Target, a putative NTP pyrophosphohydrolase from Azospirillum: MPPILTSRRLVYANSKWRAYADDLRGDGTTVDGYLVVEPMHAGPDMVTGVAVLGETDGRFALLHNHRHPLGQRSWEMVKGFIDAGENPADAARRELTEETGLACDPEDLVPLGSFTPEGATMAARGLLFLARRCRPSGRPDTAAAISGTVPDGSGPDEIEIGLGATTLFDLETVERMAGNSEIEDAATLIGIYRALAWLKRECRETTPNTSS

Starting binder, a nanobody: QVQLQESGGGLVQAGGSLRLSCAASGRTSSIYYIGWFRKAPGKEREFVAAINLSGGTTYYADSVKGRFAFSRDNAKNTVYLQMNSLKPEDTAVYYCVATTFGPINPASEIWYLYWGQGTQVTVSS

Predicted starting complex, target first:
């Protein structure tokens, strides 16, 4: 039988997050102070955020974010919270532009499904998207510069720019980075592998099977 | 990606019937659920019905159970919503919706990315 919540205490909050200590009771079992973390603003079905993989000319946009808890940089998709009253597709396109300066048409946004960032502690779901055929947004006052050069096939990635810097990687490079743990962020890995599966299906559907 | 086209709306007297159609085009093989939401003047948009195209499971809002029923034509990627015993409170713009992944709650609009333009249903008393 699932445990029953008997007490919830707010133990921390800031502008983005709340943390609770929950007391739970089951048949003969006691849990005191189970940690639950949630975003400050609730969403339907706990859907509170989006993550977006931008694509242009067969290349994929990643950010080299500094992550304080890890003490290191992390290659990641664009991520952000859904604003009050905003639908997830609009949030995805807004966050993509704000963080990378890229834009895609609404018809080029591909939903890749949901994920839970950490179901043992976090009361949140995210929705994943692939944004195809991205172009510069053309809005100078929102420009997050695309800086750094995508390798021409020989050099390492040379991005020195802090949070908000975007690097474009070709498909083979993204697959290698995902497979060898250069990318460790869970949402980003899920997004990459779901995007690759979607692209593979698209290729089959647009290239007739000669033997079937 | 996926485009949805509704048809079959119109004016009907209370107690009458209509059949709505939703034809999907584009990347239709990726569609997992198709459903309907409706918007009446002065009210928030509300769930009407949904169907899981893989297993055929259907979901209905309590206000329409027993009166509305799905059928489908898989060859045409079209679902139909048979609406019987219509009431004036069923008056609304009906939107066909679709998702390409499994919603945790089929009745929650946050799970549906694809929306048609809507078809008006008017039930006169």
């Amino acid at each position: 039988m699932p445990p029953i919540l008997t007490s919830r205490r707010l133990v921390y909050a800031n502008s983005k997050w709340r943390a609770y200590a929950d007391d739970l009771r089951g048949d003969g079992t006691t849990v005191d102070g189970y940690l639950v973390v949630e975003p400050m603003h609730a969403g339907p079905d706990m859907v509170t955020g989006v993550a977006v993989l931008g694509e242009t000319d067969g290349r994929f946009a990643l950010l080299h974010n500094h992550r304080h808890p890890l003490g290191q940089r992390s290659w990641e998709m664009v991520k952000g919270f859904i604003d009050a009253g905003e639908n997830p597709a609009d949030a995805a396109r807004r966050e993509l532009t704000e963080e990378t300066g890229l834009a895609c048409d609404p018809e080029d946004l591909v939903p890749l499904g949901s994920f839970t960032p950490e179901g043992a502690t976090m009361a949140a779901r995210g929705l994943l998207f692939l944004a195809r055929r991205c172009r510069p947004s053309g809005r100078p006052d929102t420009a997050a510069a695309i800086s750094g050069t995508v390798p021409d096939g020989s050099g390492p990635d040379e991005i020195e720019i802090g949070l908000g810097a975007t690097t474009l990687f070709d498909l083979e490079t993204v697959e290698r980075m995902a497979g060898n743990s250069e990318i460790e962020d869970a949402a980003t890995l899920i997004g990459i592998y779901r995007a690759l599966a979607w692209l593979k299906r698209e290729c089959r559907e647009t290239t007739p099977n000669t033997s079937s | 990606q996926v485009q949805l086209q509704e048809s079959g709306g119109g004016l009907v007297q209370a107690g009458g019937s209509l059949r709505l159609s939703c034809a999907a085009s584009g990347r239709t093989s990726s569609i997992y659920y198709i459903g309907w939401f409706r918007k009446a003047p002065g009210k928030e948009r509300e769930f009407v019905a949904a169907i899981n195209l893989s297993g055929g499971t259907t979901y209905y809002a309590d206000s329409v159970k027993g009166r509305f029923a799905f059928s489908r034509d898989n060859a045409k990627n079209t679902v139909y919503l048979q609406m019987n015993s219509l009431k004036p409170e069923d008056t609304a713009v009906y939107y066909c919706v679709a998702t390409t992944f499994g919603p945790i709650n089929p009745a929650s609009e946050i799970w549906y990315l694809y929306w048609g333009q809507g078809t008006q249903v008017t039930v006169s008393s």

Residues are numbered sequentially along each chain, not by an antibody scheme. The binder's CDR1 meets a target helix bearing Trp198, Arg201, Glu202 and Glu205. Its CDR3 lies across target strands carrying Pro111, Arg125 and Phe129, and reaches a target loop at Pro44, Asp45 and Val47. Every structure and outcome here is computed, not measured in an assay.

Do R27E and S108K give better predicted affinity than the running best, here the starting binder?

No, far poorer predicted affinity, with no reliable placement on the target. Binder Arg27 forms a salt bridge with target Glu205, and binder Ser108 hydrogen-bonds to target Asp45. Glutamate at 27 may be repelled by the helix's own glutamates, though either swap could be responsible.

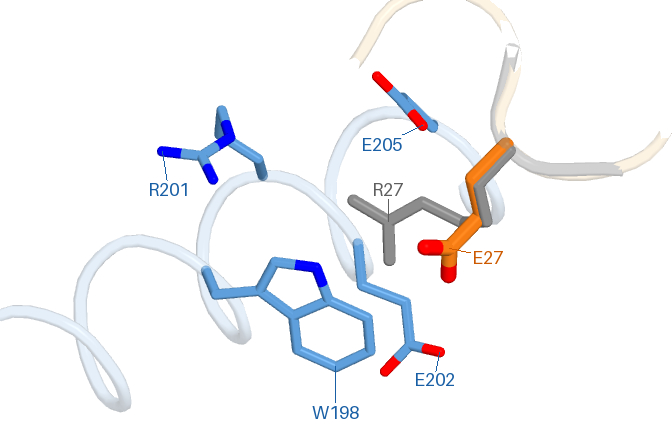
R27E overlaid on the earlier pose near target Trp198, Arg201, Glu202 and Glu205, with the old side chain gray, the new one orange and target residues blue. In every panel, a dashed line is a polar contact in that particular model; the text goes by what most predictions agree on, which may be fewer bonds.

Does predicted binding get worse or better with L113F?

Better, most likely. In CDR3, Leu113 rests against target Pro111 and Phe129. Phenylalanine keeps both and reaches target Ala89 and Leu109, so the larger ring seems to cover this nonpolar patch more fully. This design becomes the running best.

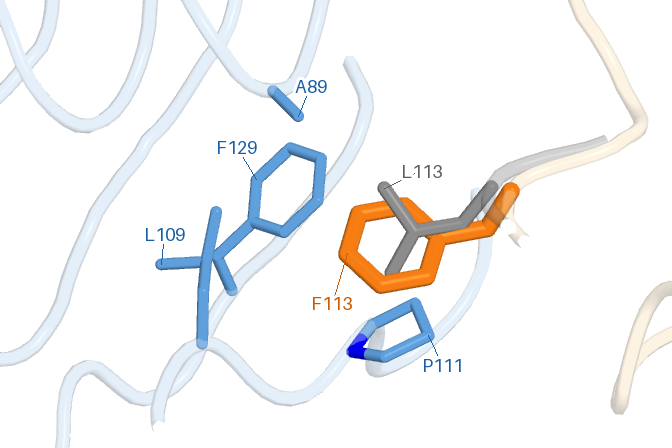
L113F beside target Ala89, Leu109, Pro111 and Phe129.

What is the verdict on R27K with S30F: tighter, looser or the same predicted binding?

Tighter, as modelled. Binder Lys27 still lies against target Trp198, but its salt bridge is to Glu202, and arginine's close approach to the like-charged Arg201 is gone. Binder Phe30 packs against target Trp198, Arg201 and Glu202, where serine made no lasting contact. The backbone of binder Ser29 also gains a hydrogen bond to Arg201. The swaps share the credit, and both carry forward.

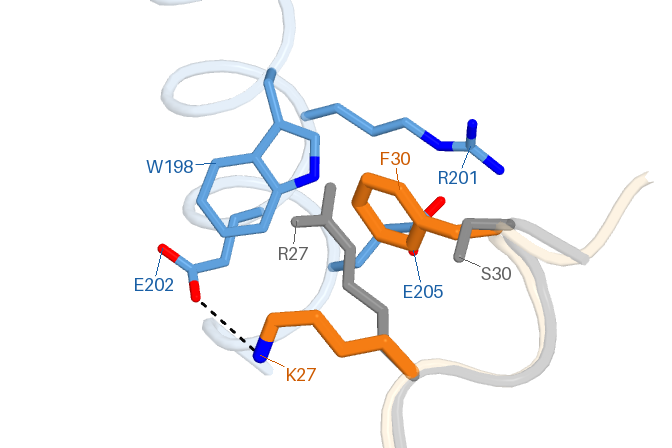
R27K and S30F beside target Trp198, Arg201, Glu202 and Glu205.

Are K27I, F30I, F101Y and I110T a help, a hindrance or neither for predicted binding?

A large hindrance, by prediction. Binder Ile27 lies along the target helix but cannot form a salt bridge, and Ile30 touches only target Arg201. In CDR3, Tyr101 loses target Pro111, while the smaller, more polar Thr110 keeps target Val47 but loses Pro44 and Pro88. Both binder loops give up contacts, so no single swap explains the result.

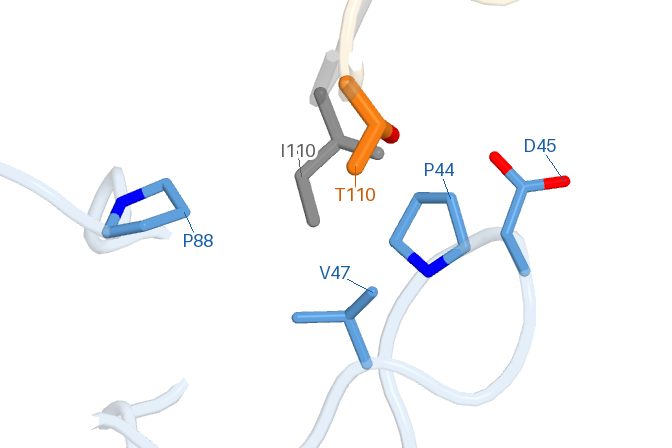
I110T beside target Pro44, Asp45, Val47 and Pro88.

Do F30E, I104P, I110K and W111R sacrifice predicted binding strength?

Yes, much of the predicted strength goes, and the binder's position becomes uncertain. Charged side chains replace three hydrophobic ones, including binder Trp111, which hydrogen-bonds to target Asp45 and packs against Val47, Ser114 and Leu127. Burying those charges is probably costly. The effect of binder Pro104, where isoleucine touched target Arg125, cannot be separated.

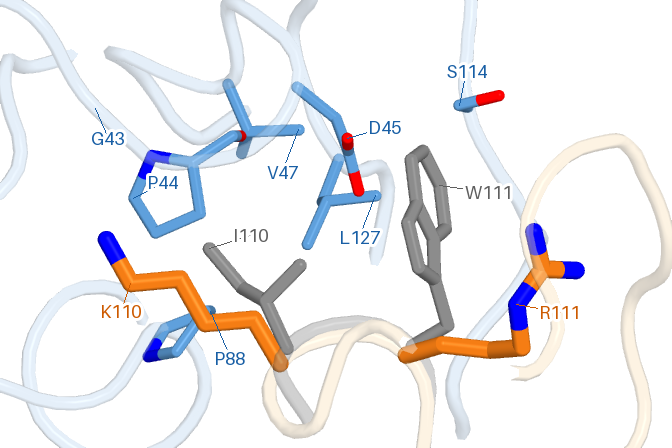
W111R and I110K overlaid on the earlier pose near target Pro44, Asp45, Val47 and Leu127.

Would F30R, F101W, N105P and I110L make the binder worse or better in the model?

Much worse, with no dependable complex predicted. The swaps remove the binder's ring from the target helix, enlarge the one against target Pro111 and Gly113, and change the branching against target Val47. Proline also constrains CDR3 where Asn105 grazed target Asp45. Any of these could matter.

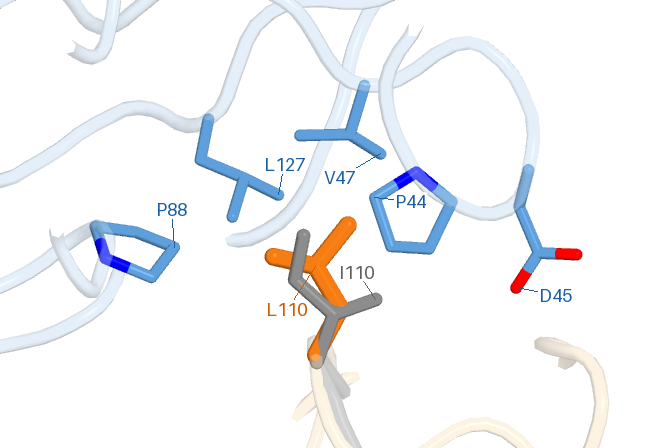
I110L overlaid on the earlier pose near target Pro44, Val47 and Pro88.

Do F113M and Y114I give better predicted affinity than the running best?

No, far poorer predicted affinity, and no convincing pose. Binder Phe113 and Tyr114 both lean on target Pro111. Aromatic faces pack well against proline, and these swaps remove both while staying hydrophobic, which suggests that shape matters here.

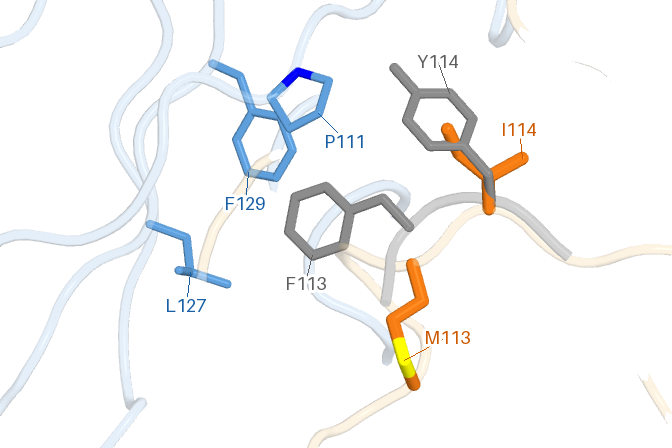
F113M and Y114I overlaid on the earlier pose near target Pro111, Leu127 and Phe129.

Is binding expected to get worse or better with Y114R?

Worse, most likely. Binder Arg114 makes a hydrogen bond to the backbone of target Leu109 but gives up tyrosine's contact with target Pro111. The new bond apparently does not repay the lost packing.

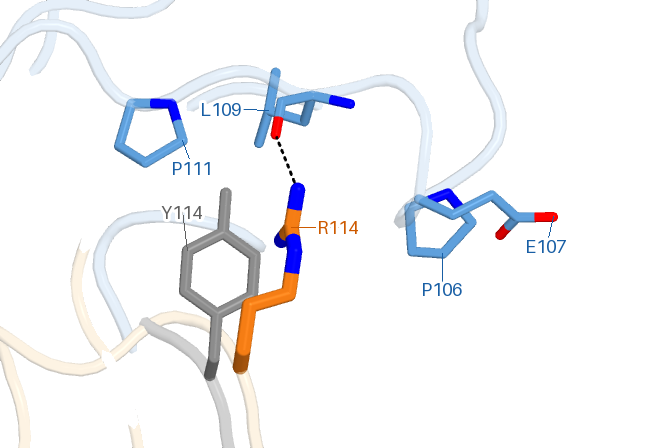
Y114R beside target Glu107, Leu109 and Pro111.

With F30E and W111V, is predicted binding tighter, looser or the same?

Much looser in the model, which finds no trustworthy pose. Binder Glu30 would put a negative charge near target Glu202, where a ring used to pack. Binder Val111 is much shorter than tryptophan and cannot hydrogen-bond to target Asp45 through its side chain. Both ends of the interface probably suffer.

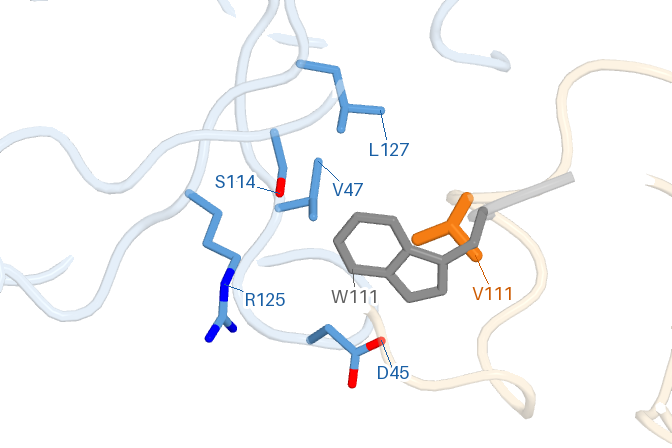
W111V beside target Asp45, Val47, Ser114 and Leu127.

Is F113D a help, a hindrance or neither for modelled binding?

A hindrance, as predicted by the model. Binder Asp113 still touches target Pro111 but loses Phe129. A short, charged side chain seems ill suited to a patch where leucine serves and phenylalanine does better.

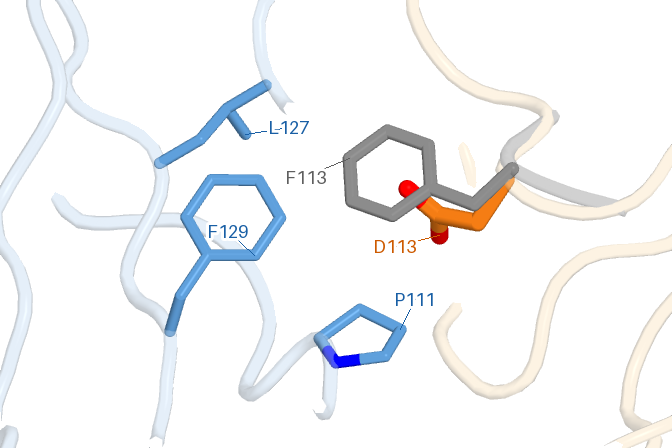
F113D beside target Pro111, Leu127 and Phe129.

Do S29R, F30Y, I104E and W111L cost predicted binding strength?

Yes, the predicted cost is large, and the binding pose is unresolved. Binder Ser29 hydrogen-bonds to target Arg201 and Glu205, and arginine may crowd that spot. Binder Leu111 lacks both tryptophan's ring and its hydrogen-bond donor. These changes obscure whether Tyr30 is tolerated or Glu104 could pair with target Arg125.

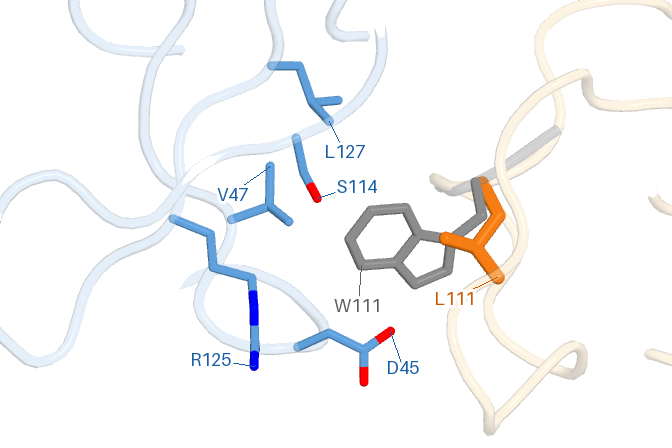
W111L overlaid on the earlier pose near target Asp45, Val47, Ser114 and Leu127.

Would F30S, T100A, I104K and I110F make predicted binding worse or better?

Far worse, with no credible placement computed. Binder Ser30 gives up the ring against the target helix, Lys104 brings positive charge toward target Arg125, and Phe110 may be too bulky between target Pro44, Val47 and Pro88. Binder Thr100 only brushed target Pro111, so its loss probably matters less.

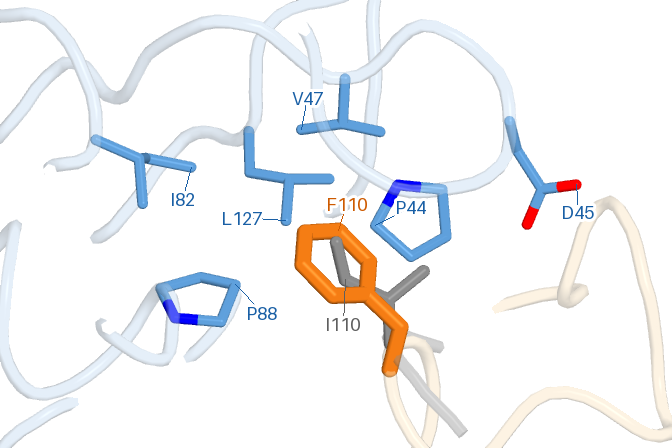
I110F beside target Pro44, Val47, Ile82 and Pro88.

Do I104P, E109A, I110V and W111Y give better predicted affinity than the running best?

Yes, better predicted affinity. Binder Tyr111 keeps the hydrogen bond to target Asp45 and the packing against Val47 and Leu127. It no longer touches target Ser114, which binder Pro104 now meets along with Arg125. Binder Val110 retains isoleucine's contacts, Ala109 has no steady partner, and Ser108 loses its bond to Asp45. The contacts do not clearly explain the gain, though proline may steady CDR3. All four swaps join the running best.

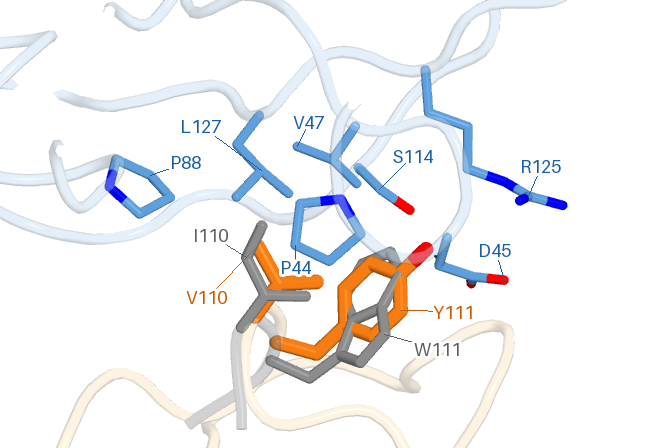
W111Y and I110V beside target Pro44, Asp45, Val47, Pro88 and Leu127.

Does modelled binding get worse or better with F30V, P104T, V110A and Y111R?

Much worse, most likely, and the model cannot place the binder reliably. Binder positions 30 and 110 both shrink, 104 loses proline's rigidity, and 111 trades its ring for a charge. Arginine could in principle pair with target Asp45, but may fit poorly against Val47 and Leu127.

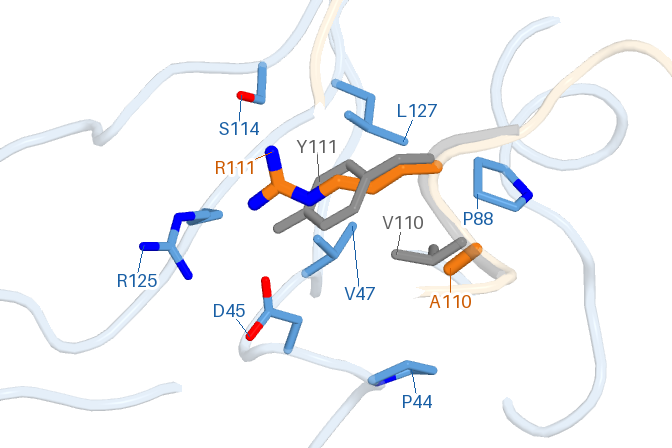
Y111R and V110A overlaid on the earlier pose near target Pro44, Asp45, Val47 and Leu127.

What is the verdict on S29N, P104L, Y111F and Y114F: tighter, looser or the same in the model?

Looser predicted binding. Binder Asn29 and Phe114 keep their predecessors' contacts, but Leu104 loses target Ser114, and Phe111 lacks the hydroxyl that bonded to target Asp45. Binder Asn105 and Ser108 now bond to Asp45, and Gln1 to the backbone of target Leu109, without making up the difference. The missing hydroxyl is a plausible cause, though it is not tested alone.

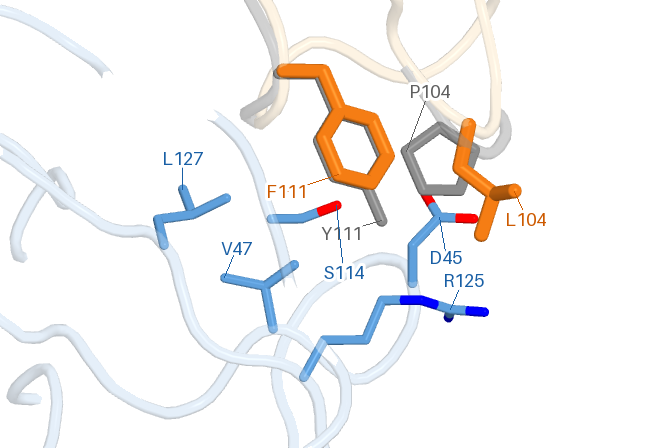
Y111F and P104L beside target Asp45, Val47, Ser114, Arg125 and Leu127.

Are S29T and Y111A predicted to help, hinder or do neither?

A major predicted hindrance, leaving no clear pose. Binder Thr29 retains a hydroxyl that might still reach target Glu205. Binder Ala111, however, loses both the ring against target Val47 and Leu127 and the donor for Asp45, making it the likelier cause.

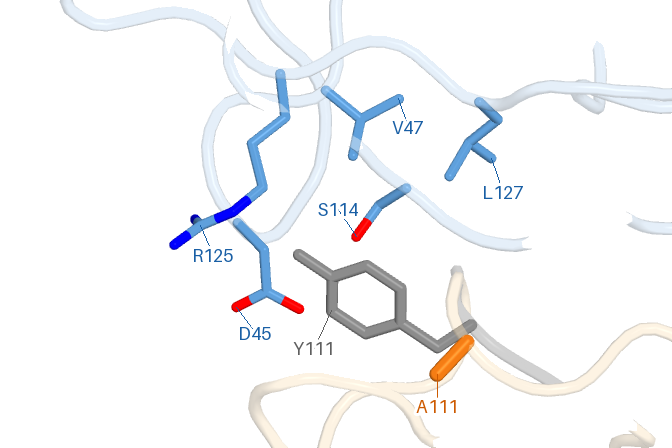
Y111A beside target Asp45, Val47 and Leu127.

Do F30A, T100V, F101W and Y114N sacrifice computed binding strength?

Yes, computed strength falls sharply. Binder Ala30 loses the target helix, Lys27 stops packing there, and Ser29 loses its backbone bond to target Arg201. In CDR3, Trp101 gains target Ser114 and Leu127, but it, Val100 and Asn114 all miss target Pro111. The larger ring apparently cannot offset such widespread losses.

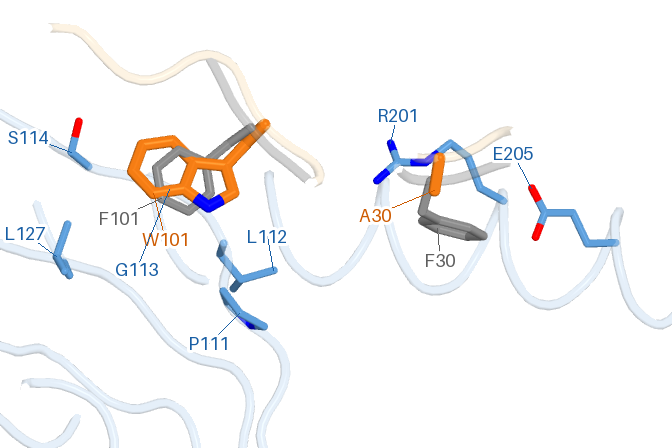
F101W and F30A beside target Pro111, Gly113, Ser114, Leu127 and Arg201.

Would S29N, F30S, Y111W and F113V make the binder worse or better by prediction?

Far worse predicted binding. Binder Trp111 keeps the bond to target Asp45 and packs broadly, but Val113 holds only target Pro111. In CDR1, Ser30 makes no stable contact, Asn29 just grazes target Glu205, and Lys27 loses its packing. Since tryptophan served at 111 earlier, the missing rings at 30 and 113 are likelier causes.

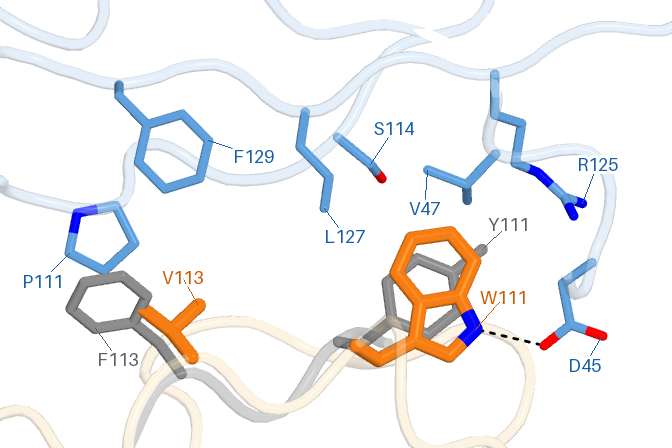
Y111W and F113V beside target Asp45, Val47, Pro111, Leu127 and Phe129.

The best design overall carries R27K, S30F, I104P, E109A, I110V, W111Y and L113F. It is predicted to bind far better than the starting binder, with a confidently modelled interface.

Final sequence: QVQLQESGGGLVQAGGSLRLSCAASGKTSFIYYIGWFRKAPGKEREFVAAINLSGGTTYYADSVKGRFAFSRDNAKNTVYLQMNSLKPEDTAVYYCVATTFGPPNPASAVYYFYWGQGTQVTVSS

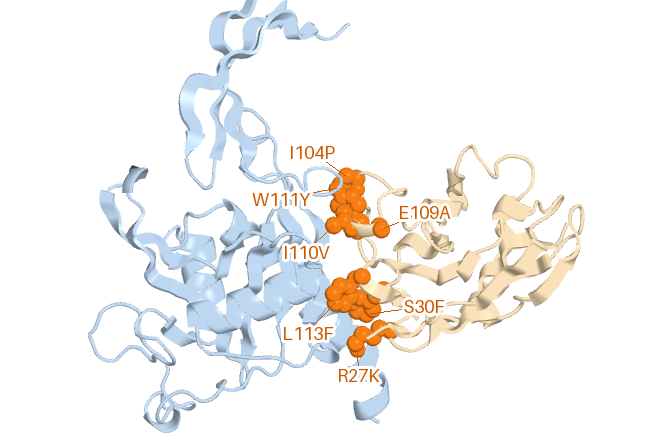
The final complex, with the target pale blue, the binder pale orange and side chains that differ from the start as orange spheres.

What does this target want from a binder?

The predictions favor aromatic packing supported by well-placed polar bonds. Against the target helix, they favor binder Phe30, with Lys27 pairing with target Glu202 and Ser29 bonding to Arg201 and Glu205. Against the strands, they favor binder Phe101, Phe113 and Tyr114 around target Pro111, and Pro104 by target Arg125. At the target loop, they favor valine or isoleucine at binder 110 and, at binder 111, a ring that can donate a hydrogen bond to target Asp45, as tyrosine and tryptophan do.

Single swaps support only the preferences at binder 113 and 114, where aspartate and arginine, respectively, are best avoided. The rest is inferred from combinations, which argue against shrinking the rings at binder 30, 111 and 113 or putting charges where hydrophobic side chains pack.